The binder, an antibody Fv, covers a short loop and the flanking helices on a DUF7716 domain-containing protein from Bacillota. This surface mixes leucines and glutamines with a few charged side chains.

Target sequence: MGKLIELREVLLNATDFNWEDSLFLSSSEKWSLSSQCFLFNLDDLEDDEDLPKFAIDSDFIYVLSMADVQDIVDNAQQQLLKCSELELFQAFHYYIKNDAFISFT

Starting design: VH: EVQLVQSGAEVKKPGASVKVSCKASGYISTSYAYHWVRQAPGQGLEWIGGINIGLGKAVYRRKFQGRVTMTADTSTSTVYMELSSLRSEDTAVYYCARSQQSSPDEVWGQGTLVTVSS VL: DVQVTQSPSSLSASVGDRVTITCRSSQSSEDEYNLVIISWYLHKPGKAPQLLIYETSSRYSGVPDRFSGSGSGTDFTLTISSLQPEDFATYYCMQHLGNLYTFGQGTKVEIK

Modelled complex:
Amino acid sequence: MGKLIELREVLLNATDFNWEDSLFLSSSEKWSLSSQCFLFNLDDLEDDEDLPKFAIDSDFIYVLSMADVQDIVDNAQQQLLKCSELELFQAFHYYIKNDAFISFT
Amino acid sequence: EVQLVQSGAEVKKPGASVKVSCKASGYISTSYAYHWVRQAPGQGLEWIGGINIGLGKAVYRRKFQGRVTMTADTSTSTVYMELSSLRSEDTAVYYCARSQQSSPDEVWGQGTLVTVSS
Amino acid sequence: DVQVTQSPSSLSASVGDRVTITCRSSQSSEDEYNLVIISWYLHKPGKAPQLLIYETSSRYSGVPDRFSGSGSGTDFTLTISSLQPEDFATYYCMQHLGNLYTFGQGTKVEIK
Repeated sequence: MGKLIELREVLLNATDFNWEDSLFLSSSEKWSLSSQCFLFNLDDLEDDEDLPKFAIDSDFIYVLSMADVQDIVDNAQQQLLKCSELELFQAFHYYIKNDAFISFT
Repeated sequence: EVQLVQSGAEVKKPGASVKVSCKASGYISTSYAYHWVRQAPGQGLEWIGGINIGLGKAVYRRKFQGRVTMTADTSTSTVYMELSSLRSEDTAVYYCARSQQSSPDEVWGQGTLVTVSS
Repeated sequence: DVQVTQSPSSLSASVGDRVTITCRSSQSSEDEYNLVIISWYLHKPGKAPQLLIYETSSRYSGVPDRFSGSGSGTDFTLTISSLQPEDFATYYCMQHLGNLYTFGQGTKVEIK
């Protein structure tokens, strides 16, 4: 199973992660930059599996592909002179809620 | 360690222009943004504007819009601020500062005194 | 333009005192497009400004833990828990709202 890391590390270093992986967060909490998450390549599931066992055992849910996360981060960084981790999380949360990229005017 | 080295002090007459340079002691990365901040005598700090080289974008505070131009020359690792139609209230120390995308890292130049007098 | 107001404009304090400086934004961060991000700077004559606190409460590298930042919405605070001789300076908050950066007018901290 994947190693737990903070969401801020995924957002700040998005291009360091494999775009083919899927991002999982716990369904039992309101998400923040400090939320534990893990990455998993769904191609590594066996044919009779829908989710990795760790996700089932620990109430983690699929949130986004890393390709989507990388696009969210890139979009935010292209809008701002300086893009903070707070703005990256805002962009991440906005995308999940609205299925669209945030606009920083 | 990275340093930002600014051009020397300038004395200008009202109505003239000044162009202050800010040279990085390393290379300019497309992930950097450069800000210009000034302090007039007896006054606080004032943000003038900034440039993100990777975006080709310059943003100016409304007060300076139309009088300020910020540019970069990546071949010389230098950013510039030009302020035109100078007035006596533009007398100040002008600082450049560099920020990086998605990082708190911040580097400041030593400042450049611009004096506008008749 | 958005305004940022610091309080007080100046204060006198002794080494060891707790010092609190406040910063108020004219803009609330209550909607998705108005995320107010506050940084705190220390500025001494003849030197460039020094970043102390970024993103409201995070200490910049090398900044002592006597400096702390807090706040939300329109009201933000820098606290120095035990003032040291090197802390006598002028302090600025800076508001980052999208691509717009605005300094407060400053708070001069002087030795009593």

H: and L: mark the binder's heavy and light chains, and residues without a prefix are the target's. Numbering is sequential along each chain. All structures and outcomes here are computed, and none comes from a measurement.

## Candidate 1

H:Gln101Lys + L:Ile37Phe is predicted to diminish binding sharply. In the starting design, H:Gln101 in CDR-H3 hydrogen-bonds to the backbone of Gln77, Leu80, Leu81 and Cys83, while L:Ile37 in CDR-L1 rests against Leu86 and Glu87. The variant cannot be placed reliably on the target. Lysine cannot both donate and accept hydrogen bonds as an amide does, and phenylalanine may crowd the helix, so either could be responsible.

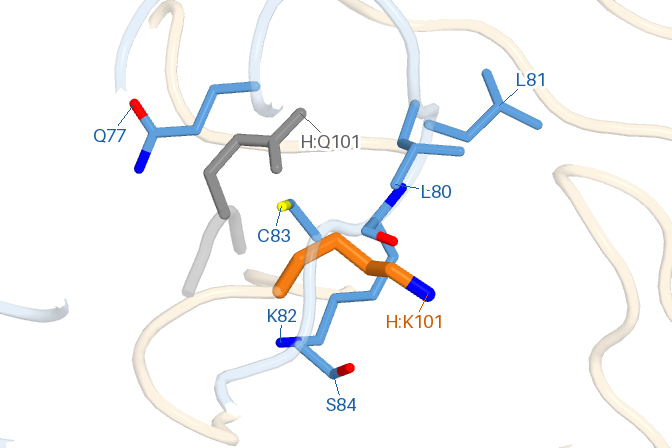
H:Gln101Lys is overlaid on the earlier pose near Gln77, Leu80, Leu81 and Cys83, with the old side chain gray, the new one orange and target residues blue. Each close-up shows one of several predicted models, with close polar atoms joined by dashes; the text goes by what most predictions agree on, which may be fewer bonds.

## Candidate 2

H:Gly50Trp + L:Glu55Asn is also predicted to diminish binding greatly. H:Gly50 in CDR-H2 only grazes Leu81, and L:Glu55 in CDR-L2 lies against Ser84 and Leu86, near the like charge of Glu85. No dependable pose emerges. Removing that charge looks harmless, so my suspicion falls on tryptophan taking space that Leu81 needs.

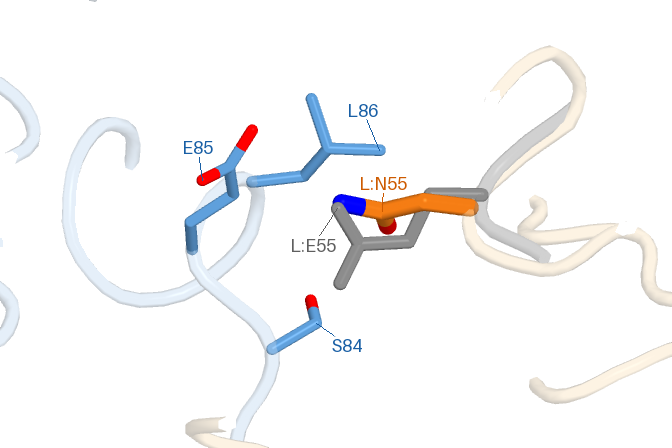
L:Glu55Asn is superimposed on the earlier pose beside Ser84, Glu85 and Leu86.

## Candidate 3

With H:Leu55Ser + L:Glu32Trp, predicted binding stays about the same. The CDR-H2 serine keeps leucine's contact with Gln78 and adds a hydrogen bond to its backbone. In CDR-L1, a backbone hydrogen bond to Gln90 gives way to tryptophan packing against Phe89 and His93. Meanwhile Leu81 trades H:Asn52 and H:Val59 for H:Trp47 and L:Tyr101. Gains and losses seem to cancel, and the start remains the best design so far.

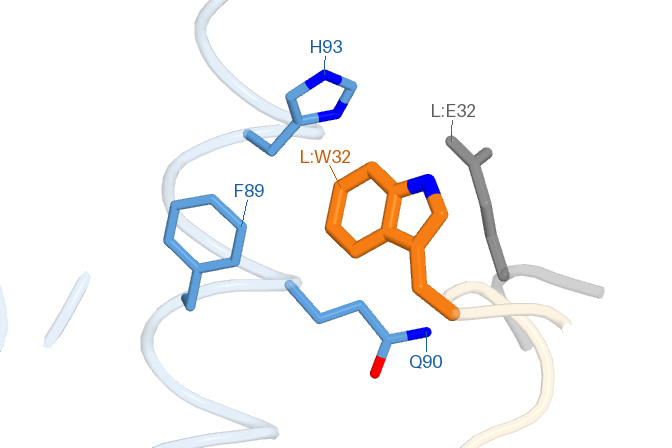
L:Glu32Trp appears with Phe89, Gln90 and His93, the old binder overlaid on the new pose.

## Candidate 4

Combining L:Ile37Thr + L:Asn99Phe is predicted to diminish binding severely. L:Asn99 in CDR-L3 touches Leu80 and hydrogen-bonds to the backbone of Gln79 and Leu81, bonds a phenyl ring cannot make. Threonine also offers Leu86 and Glu87 less nonpolar surface than isoleucine. Both explanations are tentative, because the variant's placement is uncertain.

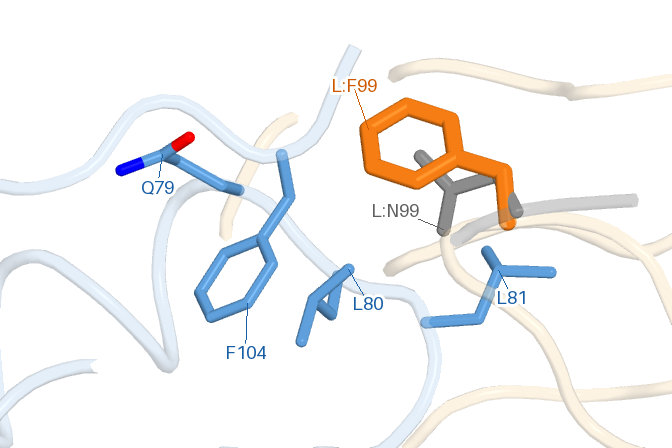
L:Asn99Phe is shown with Gln79, Leu80, Leu81 and Phe104.

## Candidate 5

H:Ser99Val + H:Ser102Leu, both in CDR-H3, is predicted to boost binding. The serines hardly reach the target. Now H:Val99 leans on Lys82, while H:Leu102 nestles against Leu12, Gln77, Cys83 and Leu88 and forms a main-chain hydrogen bond with the backbone of Cys83. H:Gln101 also gains contact with Lys82, although H:Ala33 loosens from Leu81.

Filling a mostly nonpolar recess is a likely source of the gain, since it shields greasy surface from water, but the pair does not separate the two contributions. Both mutations are carried forward.

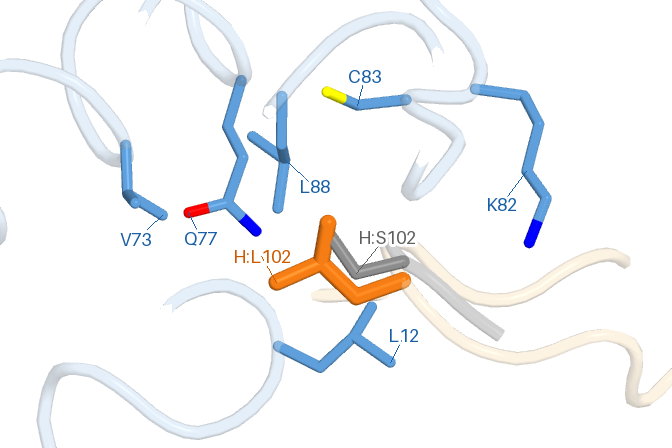
H:Ser102Leu is drawn among Leu12, Val73, Gln77, Lys82, Cys83 and Leu88.

## Candidate 6

Adding H:Ala33Ser + L:Glu55Leu leaves predicted binding essentially unchanged. In CDR-H1, serine turns a marginal contact with Leu81 into packing and a hydrogen bond to its backbone. The leucine removes a like-charge pairing and lies against Glu85 and Leu86, giving up Ser84. Elsewhere, H:Lys57 loses a hydrogen bond to the Gln79 backbone. It looks like an even trade, and neither mutation is kept.

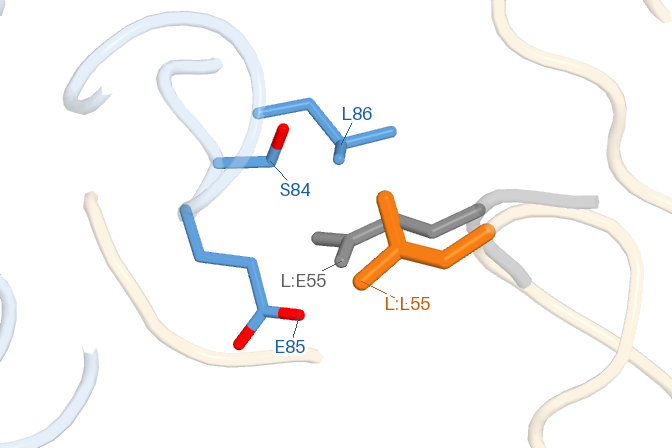
L:Glu55Leu is shown next to Ser84, Glu85 and Leu86.

## Candidate 7

H:Gly50His + H:Val59Phe is predicted to diminish binding drastically. Both CDR-H2 positions border Leu81, the glycine faintly and the valine, in the starting design, more closely. Two new rings could leave that leucine too little room, though there is no trustworthy pose in which to check this.

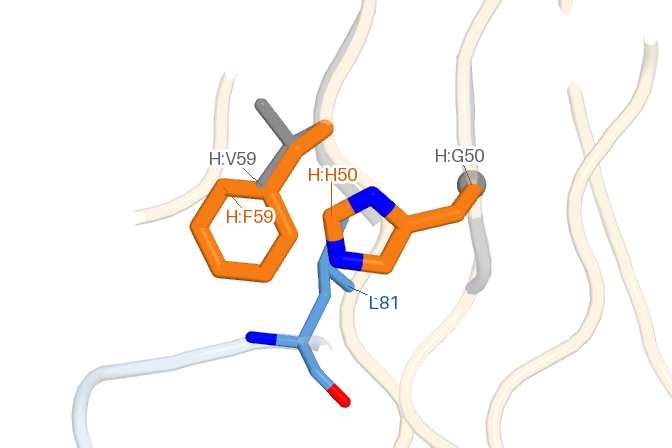
H:Gly50His + H:Val59Phe is overlaid on the earlier pose around Leu81.

## Candidate 8

The pair H:Leu55Val + H:Gln100His is predicted to boost binding. Its direct contacts do not explain why: valine still touches Gln78, and histidine keeps the hydrogen bond to Lys82 through its main chain.

The differences lie nearby. H:Ala33 and H:His35 regain Leu81, and H:Asn52 bonds to the Gln77 backbone. In exchange, H:Val59 leaves Leu81, and H:Lys57 and H:Gln101 lose their bonds to the backbone of Gln79 and Leu81, respectively. The loops may simply settle better overall. This becomes the best design so far.

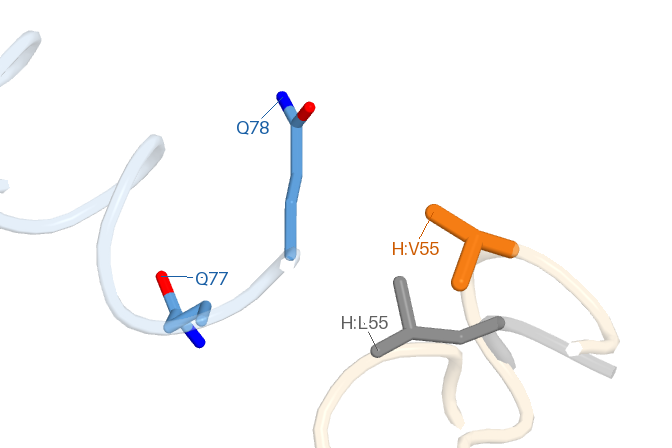
H:Leu55Val is drawn beside Gln77 and Gln78.

## Candidate 9

L:Glu55Leu + L:Tyr101Trp is predicted to diminish binding by a wide margin. L:Tyr101 in CDR-L3 presses against Leu81, whereas tryptophan finds no stable contact. The leucine again meets Glu85 and Leu86, at the cost of Ser84 and a hydrogen bond to the Glu85 backbone. H:Leu102 also slips off Val73 and Cys83. Since L:Glu55Leu is tolerated in candidate 6, the tryptophan is the likelier cause, although the backgrounds differ.

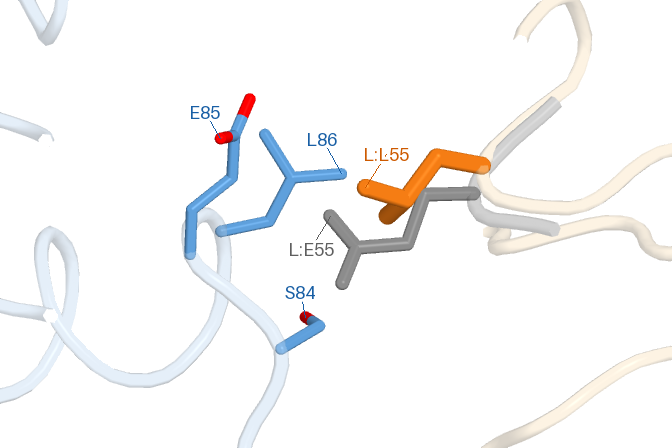
L:Glu55Leu appears alongside Ser84, Glu85 and Leu86.

## Candidate 10

Introducing H:Val99Asp + L:Asn99Ser is predicted to diminish binding. Aspartate keeps valine's contact with Lys82 and adds a salt bridge. Serine preserves asparagine's hydrogen bonds to the Gln79 and Leu81 backbone, but its packing moves from Leu80 to Leu81, and L:Tyr33 loses Gln90. The salt bridge may not repay the cost of stripping water from a carboxylate, or the lost packing may matter more.

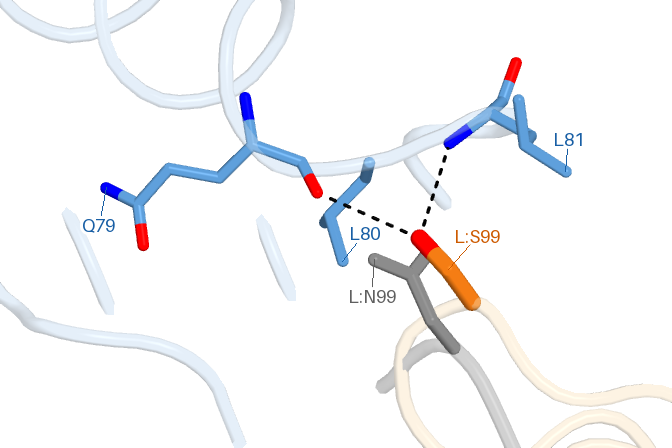
L:Asn99Ser is shown with Gln79, Leu80 and Leu81.

## Candidate 11

H:Ser31Thr + L:Tyr101Arg is predicted to diminish binding steeply. In CDR-H1, threonine skims Gln77 much as serine does. Arginine, however, abandons tyrosine's contact with Leu81 and only brushes Lys82, another positive charge. H:Leu102 loses Val73, and L:Ile37 loses Ser84. Together with candidate 9, this suggests that tyrosine has a particularly suitable shape for flanking Leu81.

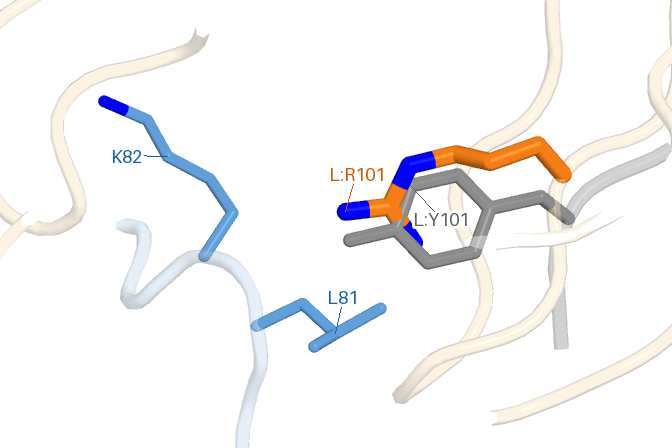
L:Tyr101Arg is drawn near Leu81 and Lys82.

## Candidate 12

In the light chain, L:Glu32Arg + L:Glu55Gln is predicted to diminish binding greatly. Beforehand, the L:Glu32 main chain bonds to Gln90, and L:Glu55 touches Ser84 and bonds to the Glu85 backbone. Afterwards there is no convincing pose to interpret. Glutamine is a mild substitution, so the charge reversal, perhaps disfavored by Lys97, is a plausible but unproven cause.

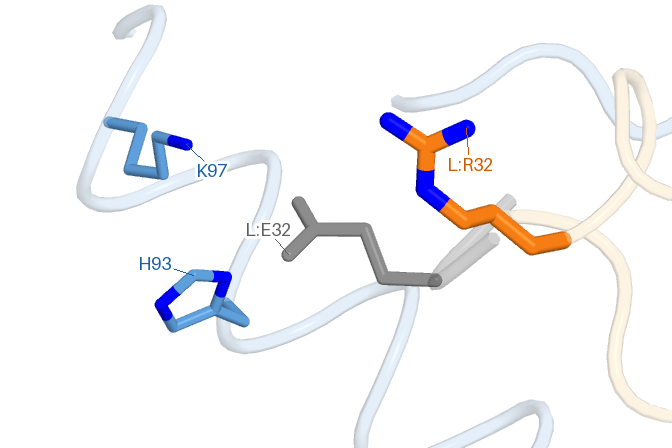
L:Glu32Arg is superimposed on the earlier pose with His93 and Lys97.

## Candidate 13

H:Leu102Ser + L:His96Gln is predicted to diminish binding sharply. Leucine sits against Val73, Gln77 and Cys83, while serine scarcely reaches the target, and H:Gln101 loses a hydrogen bond to Gln77. The CDR-L3 glutamine actually does more than the histidine it replaces, bonding to Glu87 and the Lys82 backbone. Those polar gains apparently cannot make up for the emptied recess.

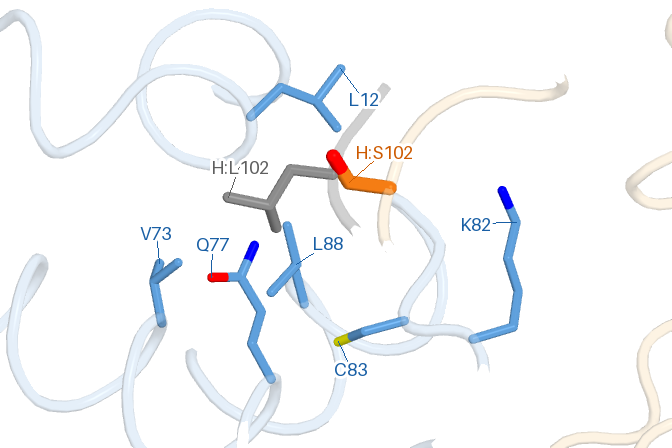
H:Leu102Ser is shown among Leu12, Val73, Gln77, Lys82, Cys83 and Leu88.

## Candidate 14

On its own, H:Leu102Thr is predicted to diminish binding severely. Packing against Val73, Gln77 and Cys83 is replaced by glancing contacts. The effect spreads, as H:Gln101 loses a hydrogen bond to Gln77, L:Tyr33 leaves Gln90 and L:Ile37 leaves Ser84. This single mutation isolates the importance of H:Leu102. Threonine is probably too short and polar to stand in for it.

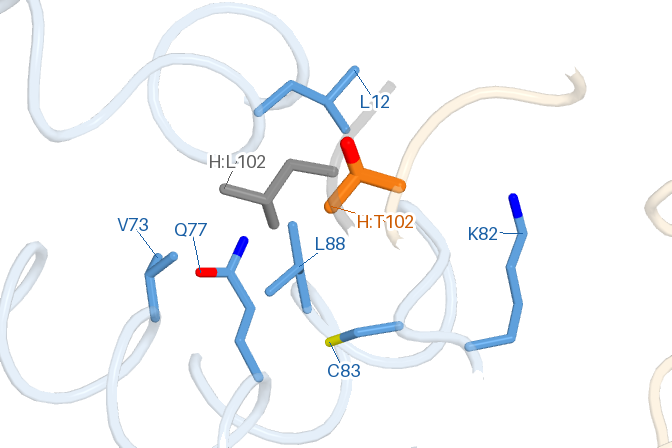
H:Leu102Thr is drawn with Leu12, Val73, Gln77, Lys82, Cys83 and Leu88.

## Candidate 15

H:Gly50Trp + L:Ile37Asn is predicted to diminish binding drastically. A large ring again replaces the glycine beside Leu81, and a polar amide replaces the isoleucine lying against Ser84 and Glu87. The complex cannot be modelled with confidence, so crowding and lost packing both remain possible. Candidate 8 is still the best design so far.

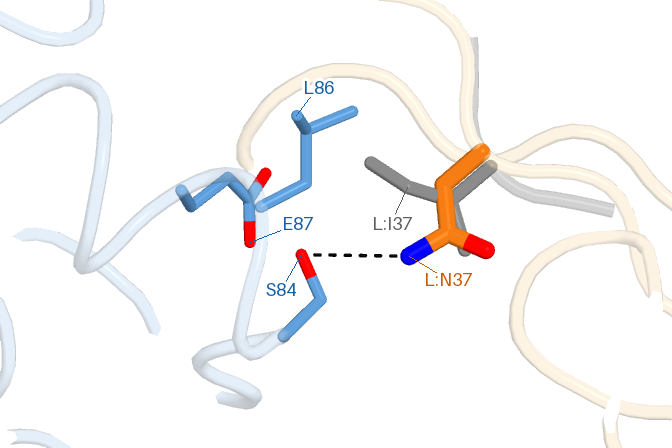
L:Ile37Asn appears beside Ser84, Leu86 and Glu87.

## Candidate 16

The single CDR-H2 mutation H:Asn52Ile is predicted to boost binding. Asparagine's hydrogen bond to the Gln77 backbone disappears, but isoleucine lies along Gln79, Leu80 and Leu81, and the framework residue H:Trp47 now meets Leu81 too. Nonpolar coverage of this leucine-bearing stretch seems to be worth more than the polar bond. The mutation is carried forward.

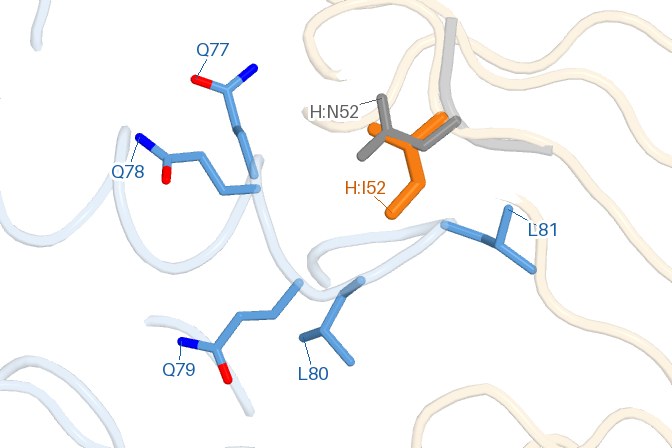
H:Asn52Ile is shown along the target stretch from Gln77 to Leu81.

## Candidate 17

H:Val55Leu + H:Leu102Ser is predicted to diminish binding steeply. H:Leu55 touches Gln78 just as valine does. Serine, though, gives up the packing against Val73, Gln77, Cys83 and Leu88, and both H:Ser31 and H:Gln101 lose hydrogen bonds to Gln77. Given candidate 14, the loss of H:Leu102 probably accounts for most of the drop. Neither mutation is kept.

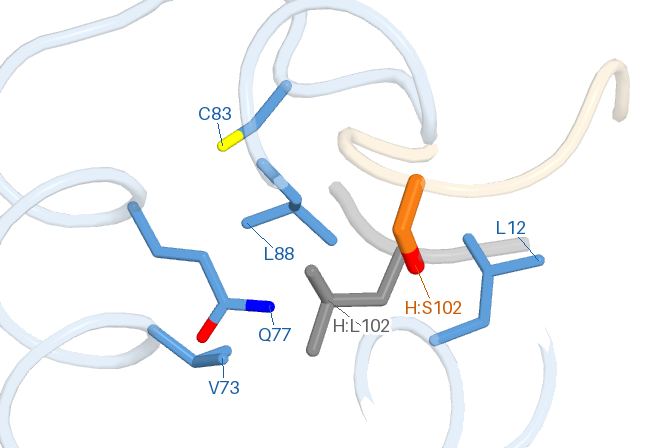
H:Leu102Ser is drawn near Leu12, Val73, Gln77, Cys83 and Leu88.

## What the predictions favor

The best design overall is candidate 16, which carries H:Asn52Ile + H:Leu55Val + H:Ser99Val + H:Gln100His + H:Ser102Leu. Together these are predicted to boost binding greatly over the start.

Final design: VH: EVQLVQSGAEVKKPGASVKVSCKASGYISTSYAYHWVRQAPGQGLEWIGGIIIGVGKAVYRRKFQGRVTMTADTSTSTVYMELSSLRSEDTAVYYCARVHQLSPDEVWGQGTLVTVSS VL: DVQVTQSPSSLSASVGDRVTITCRSSQSSEDEYNLVIISWYLHKPGKAPQLLIYETSSRYSGVPDRFSGSGSGTDFTLTISSLQPEDFATYYCMQHLGNLYTFGQGTKVEIK

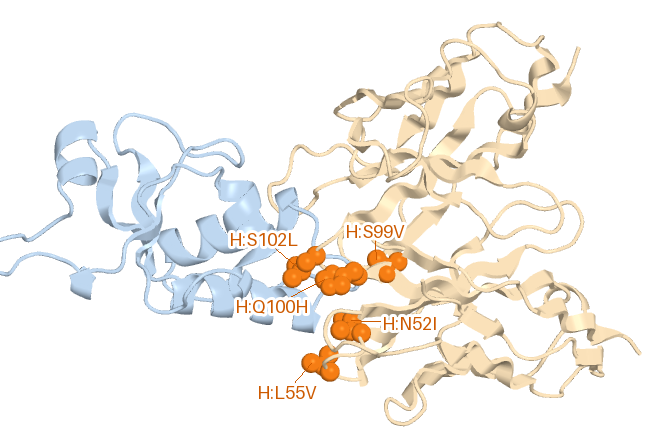
The whole final complex is shown with the target pale blue, the binder pale orange and the side chains that differ from the start as orange spheres.

The predictions favor aliphatic side chains that reach the nonpolar surface around the target loop. The clearest cases are leucine at H:102, against Val73, Gln77, Cys83 and Leu88, and isoleucine at H:52, across Gln79 to Leu81. H:Val99, H:Val55 and H:His100 belong to favorable pairs, but their individual worth is unresolved.

Leu81 is best served by a snug enclosure, here formed with H:Ala33, H:His35, H:Trp47 and L:Tyr101, with H:Gly50 apparently leaving it room. The target's exposed backbone suits the amides of H:Gln101 and L:Asn99, while L:Leu35 and L:Ile37 provide nonpolar cover around Ser84 and the following helix.

Above all, the predictions argue against short polar residues at H:102. On the evidence of paired mutations only, they also disfavor rings at H:50, aspartate at H:99, arginine at L:32, and replacing H:Gln101, L:Ile37, L:Asn99 or L:Tyr101. On this surface, avoid giving up close nonpolar packing for an extra hydrogen bond or salt bridge.